# Substitutions in a nanobody designed against YbaQ

Target, the HTH-type transcriptional regulator YbaQ from Sulfurospirillum diekertiae (possibly a single domain): MKMMHREPTHPGVFLEEDYFKPLGLTHEEAAKLLGIDISMLEALLQKELRVSQELAMRLERVFKTEWEFWVNAQRAYDVWRQNQINTNTKV

Starting nanobody, numbered sequentially along the chain: EVQLVESGGGLVQTGGSLRLSCTASGSISDLVMMGWYRQVPGTQYELVAGIFSNGGKKYEDSVKGRFTISRDNAKNTLYLQMNSLKPEDTGMYYCAGFLAPIRGFSWGQGTQVTVSS

Binding was never measured, and all structures and outcomes described here came from computational prediction.

## CDR2 and the neighbouring loops

The first mutant carried M34V, at a CDR1 position where the binder's methionine had no stable contact with the target. It was predicted to be advantageous and became the current lead. V34 made no stable contact either, so the interface did not explain the gain; an indirect effect on loop shape was one possibility.

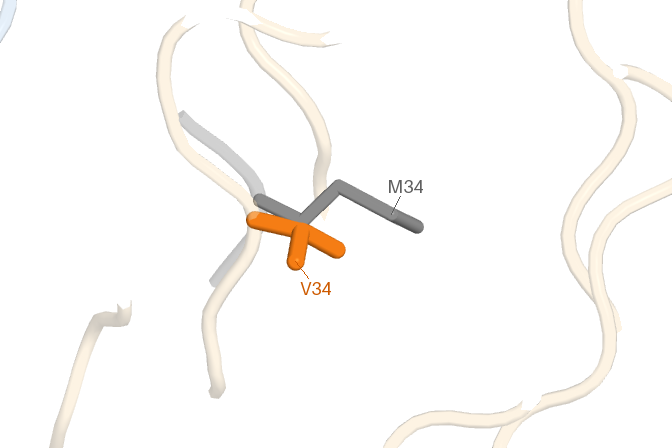
The M34V site, with no target residue near enough to draw; close-ups show the old side chain in gray, the new one in orange and target residues in blue. These views use one predicted model apiece and draw its polar contacts as dashes; only those that persist from model to model count as bonds in the text.

G56F+P101R altered a CDR2 glycine that grazed target L33 and a CDR3 proline lying against target D18 and Y19. Predicted affinity rose, and both substitutions were carried forward. F56 covered target E29, K32 and L33, whereas R101 had no steady partner. Binder A100 and R103 also reached target K64 and F14, respectively, while hydrogen bonds around K64 rearranged. The added aromatic surface plausibly helped, but neither substitution was tested alone.

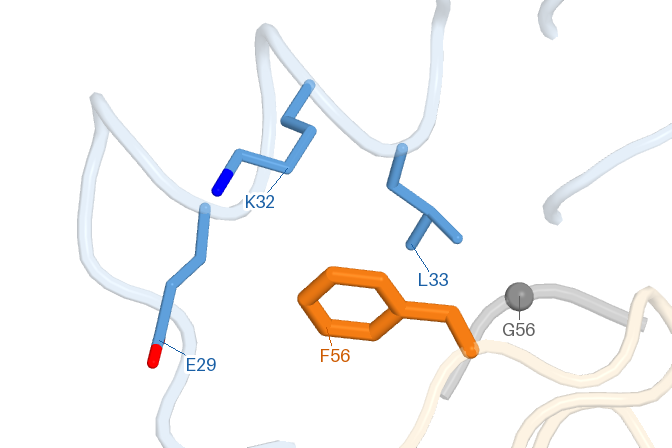
G56F with target E29, K32 and L33.

N54V replaced a CDR2 asparagine that by then only brushed target L33. The mutant was expected to be a stronger binder and became the current lead. V54 rested against target R61 and V62, and binder F52 reached target L23, although binder S53 lost its hydrogen bond to target K64. A small nonpolar group probably suited V62 and the aliphatic stem of R61 better than an amide did.

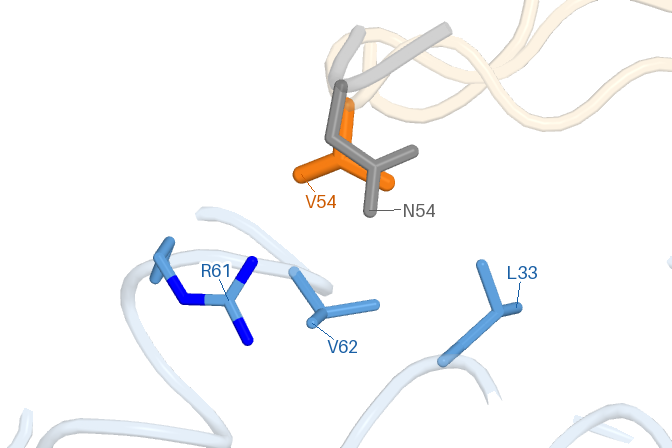
N54V with target L33, R61 and V62.

K58L removed a CDR2 lysine that formed a salt bridge with target E29 and a hydrogen bond to the backbone of target G24. The substitution was predicted to be tolerated, with no clear gain, and was not adopted. L58 lay against target L25 and E29, suggesting that nonpolar packing roughly compensated for the lost polar interactions.

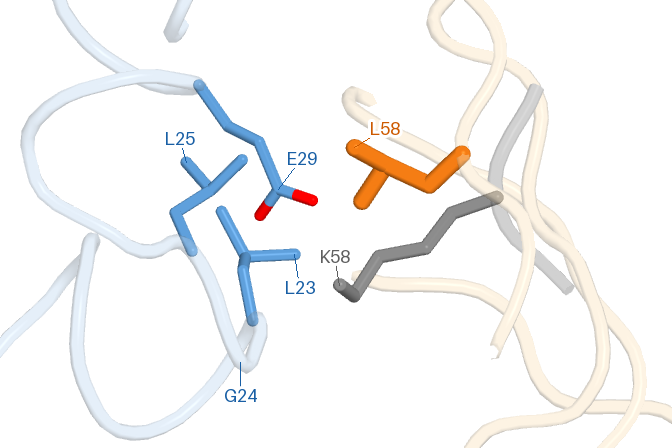
K58L with target L23, G24, L25 and E29.

## The surface around target Y19, L23 and K64

V32M lengthened a CDR1 side chain that sat against target F63 and K64. Predicted binding was weaker, and the valine was kept. M32 additionally reached target L23, but binder F52, V54 and R103 lost contact with target L33, R61 and F14, respectively. The longer side chain may have shifted the binder enough to loosen packing elsewhere.

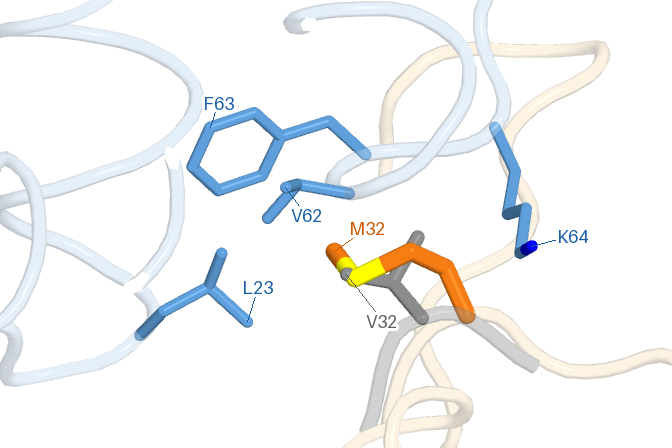
V32M with target L23, V62, F63 and K64.

In S29R+S53T+F98L, both serines had been at the fringe of target K64, with S53 also near R61 and V62, while F98 in CDR3 had covered target Y19, P22 and L23. This mutant came out far behind the current lead in the prediction. R29 remained peripheral and T53 met K64, but L98 no longer reached P22, and binder F52 and V54 each lost contact with part of the target. Removal of the aromatic ring was a plausible cause, though not an isolated one.

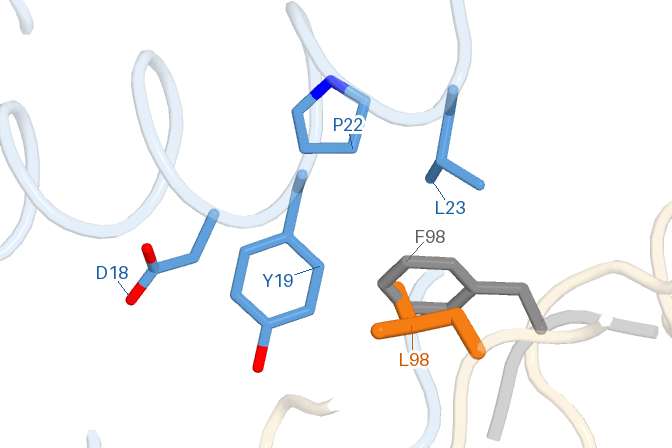
F98L with target D18, Y19, P22 and L23.

L31F+I102T changed a CDR1 leucine that skimmed target K64 and a CDR3 isoleucine with no consistent target contact. Predicted affinity was essentially unchanged, and the current lead was retained. Neither new residue engaged the target further. Binder R103 lost its contact with target F14, which suggested that this contact mattered little.

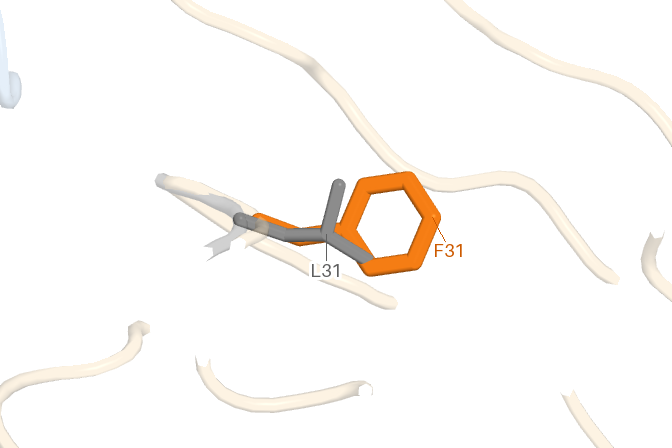
The L31F site, with no target residue within drawing range.

S53F+F98V enlarged the serine bordering target R61, V62 and K64 and shrank the phenylalanine over target Y19, P22 and L23. The pair was predicted to be severely damaging and was discarded. No reliable binding arrangement emerged, so new contacts could not be assigned. Crowding at binder position 53, a gap at position 98, or both could have been responsible.

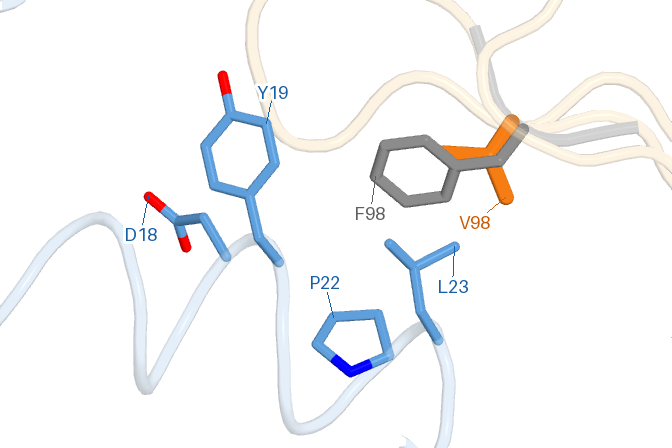
F98V with target D18, Y19, P22 and L23.

V32Y+K58S+F105L affected the valine against target F63 and K64, the lysine paired with target E29, and a CDR3 phenylalanine on target P22. The mutant was expected to be a weaker binder than the current lead, which stayed in place. Y32 extended to target Y19 and L23, while binder F98 lost Y19, as though displaced. S58 offered E29 a hydrogen bond without a salt bridge, and L105 had no lasting contact. Any of these changes could have contributed.

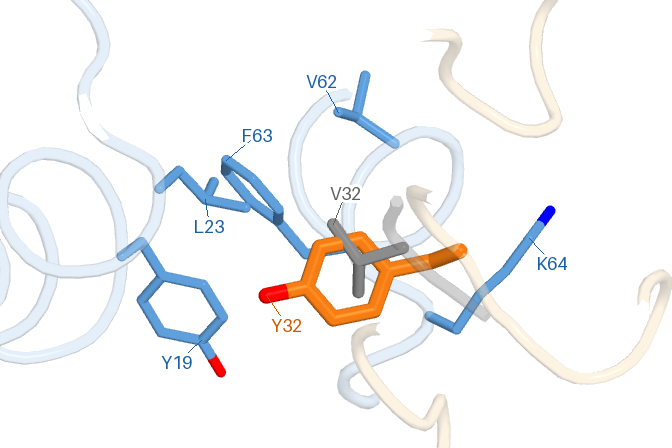
V32Y with target Y19, L23, V62, F63 and K64.

V54S+A100S put hydroxyl groups in place of the valine on target R61 and V62 and the CDR3 alanine on target K64. Predicted affinity fell sharply, and neither substitution was kept. S54 only grazed target L33, S100 lost steady contact, and binder R101 took over from R103 at target F14 and D18. The loss of nonpolar packing at one or both sites was the likely cause.

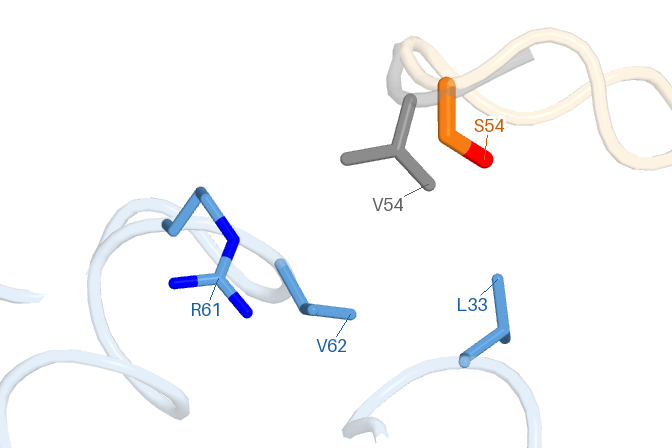
V54S with target L33, R61 and V62.

L31F was then examined alone, again replacing the leucine at the margin of target K64. It came out level with the current lead in the prediction and was not carried forward. F31 stayed equally marginal, consistent with a side chain that contributed little to the interface.

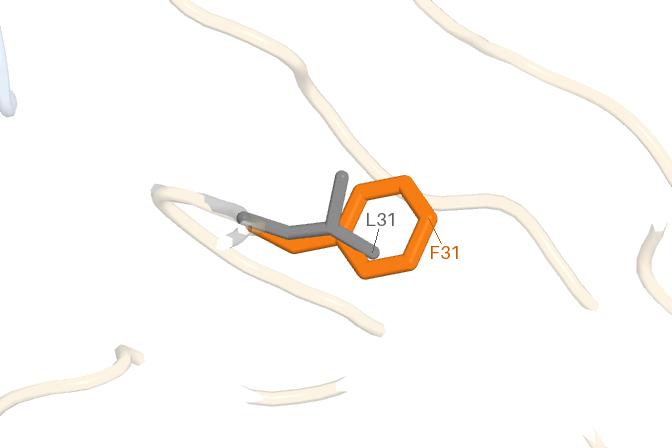
L31F, with no target residue close enough to be shown.

V32Y+F52I+R103K changed the valine on target F63 and K64, the CDR2 phenylalanine on target L23, L25 and L33, and a CDR3 arginine. That arginine had formed a salt bridge with target D18 and lain against F14, Y19 and F69. Predicted binding was much weaker, and the current lead stood. The complex could not be modelled with confidence, and disturbing all three loops together left the individual effects unresolved.

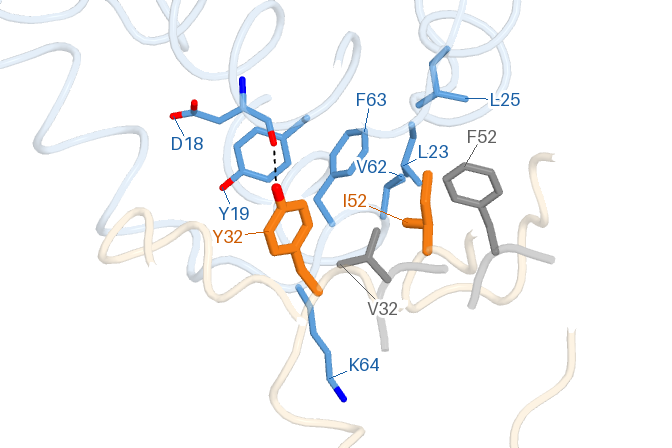
V32Y and F52I with target D18, Y19, L23, L25, V62, F63 and K64.

S29A+V32I+A100V altered three binder residues around target K64: S29 had been at its edge, A100 against it, and V32 against both it and F63. The mutant came out behind in the prediction and was set aside. A29 remained peripheral, I32 added target Y19, and V100 added target T65. The extra contacts did not account for the decline, although every mutant that enlarged binder position 32 had fared worse, hinting at limited room.

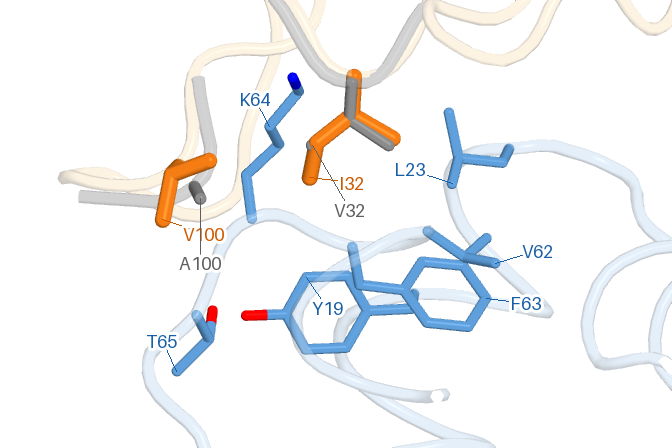
V32I and A100V with target Y19, L23, V62, F63, K64 and T65.

## CDR2 and CDR1 opposite target E29, R61 and K64

K58Y introduced an aromatic ring in place of the lysine that bonded to target E29 and the G24 backbone. It was predicted to be strongly damaging and was rejected. Y58 made only glancing contact with E29, and binder F56 lost its contact with that residue. Unlike leucine, tyrosine apparently gave up the polar interactions without supplying packing in return.

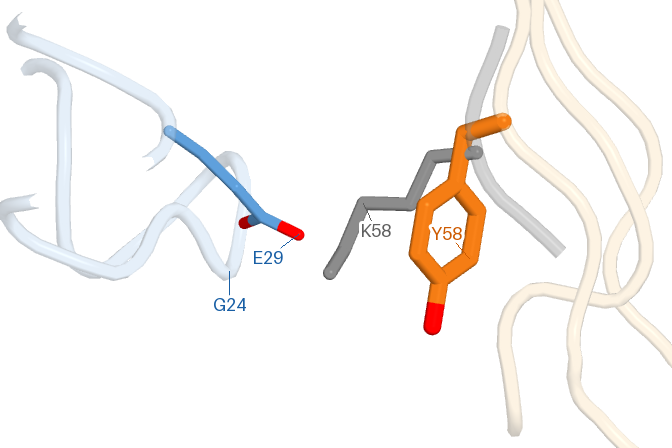
K58Y with target G24 and E29.

D30S+S53D+K58L changed an aspartate and a serine that had both skirted target K64, together with the lysine paired with target E29. Predicted binding was stronger, and this mutant became the current lead. D53 formed a salt bridge with K64, L58 lay on target L25 and E29, and S30 stayed peripheral. The backbone of binder S29 also regained a hydrogen bond to K64 seen in the starting design. Because K58L alone had been neutral, the new charge pair was a likely contributor, though it was not isolated here.

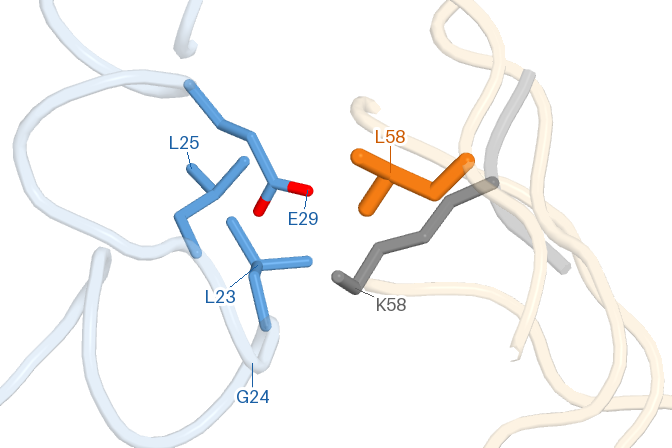
K58L with target L23, G24, L25 and E29.

S30T added a methyl group to the CDR1 serine on the periphery of target K64. The substitution was predicted to be tolerated but neutral, so the serine remained. T30 was just as loosely associated with K64, which probably explained the lack of effect.

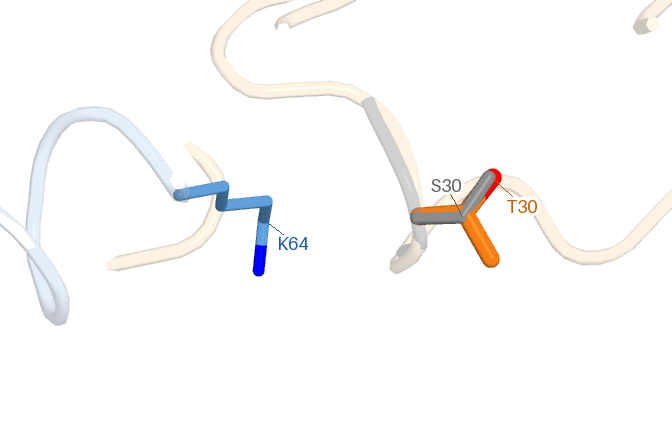
S30T with target K64.

F52Y+V54E+L58I modified three CDR2 residues: the phenylalanine on target L23, L25 and L33, the valine on target R61, and the leucine on target L25 and E29. Predicted affinity fell, and the current lead was kept. Y52 preserved the ring's contacts and E54 formed a salt bridge with R61, but I58 lost L25 and the S29 backbone bond to target K64 disappeared. The new charge pair apparently did not offset the costs, which may have included placing a hydroxyl among leucines.

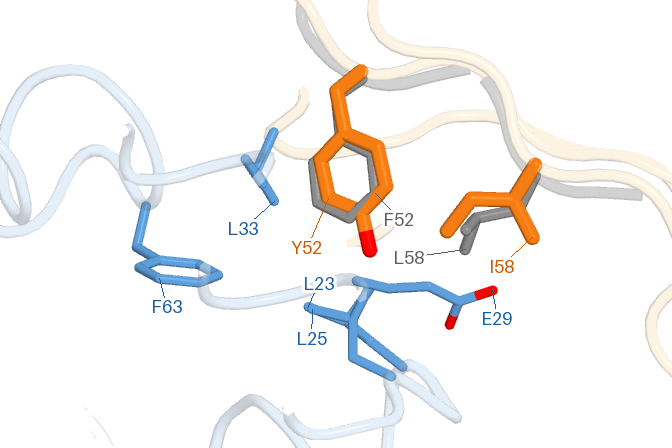
F52Y and L58I with target L23, L25, E29, L33 and F63.

D53Q replaced the aspartate that formed a salt bridge with target K64. The mutant was expected to be a weaker binder and was not adopted. Q53 still touched K64 and hydrogen-bonded to it, but the salt bridge and the backbone bond from binder S29 were gone. This single substitution supported a role for a short, negatively charged side chain here.

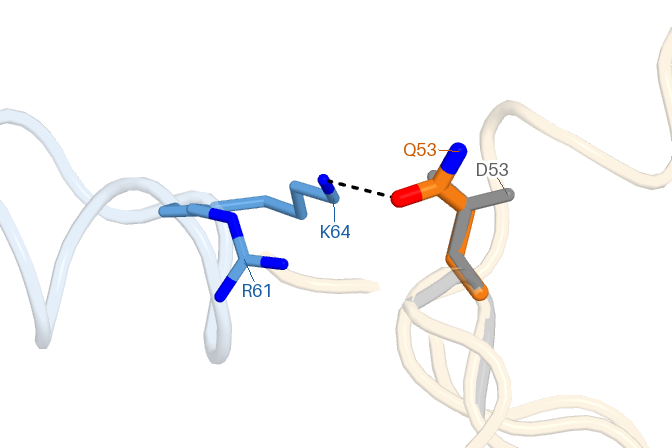
D53Q with target R61 and K64.

## The interface as a whole

The best design carried D30S+M34V+S53D+N54V+G56F+K58L+P101R. It had a confidently modelled interface and was expected to be a much stronger binder than the starting nanobody.

Final sequence: EVQLVESGGGLVQTGGSLRLSCTASGSISSLVMVGWYRQVPGTQYELVAGIFDVGFKLYEDSVKGRFTISRDNAKNTLYLQMNSLKPEDTGMYYCAGFLARIRGFSWGQGTQVTVSS

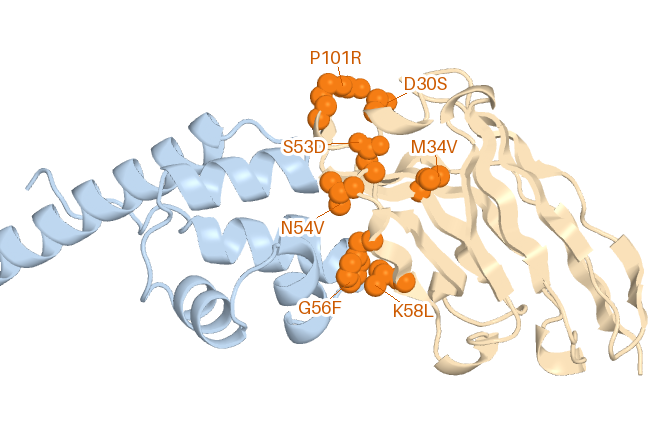
The final complex, with the target in pale blue, the binder in pale orange and side chains that differ from the start as orange spheres.

The predictions favored nonpolar coverage of target Y19, P22, L23, L25 and L33, supplied by binder M33 and the rings of F52, F56, F98 and F105. Charge pairs flanked this surface, with binder D53 opposite target K64 and binder R103 opposite target D18. Support for the individual rings and R103 rested on modelled contacts and combined substitutions only. Compact nonpolar residues were favored at binder positions 32 and 54, and perhaps alanine at 100. Position 58 accepted either lysine to pair with target E29 or leucine to rest on L25, while positions 30, 31 and 102 appeared permissive.

The predictions argued against enlarging binder position 32, placing tyrosine at 58 or exchanging D53 for glutamine and, less directly, against shrinking the aromatic residues or making position 54 polar. Additional contacts did not by themselves raise predicted affinity, particularly when they came at the expense of existing packing.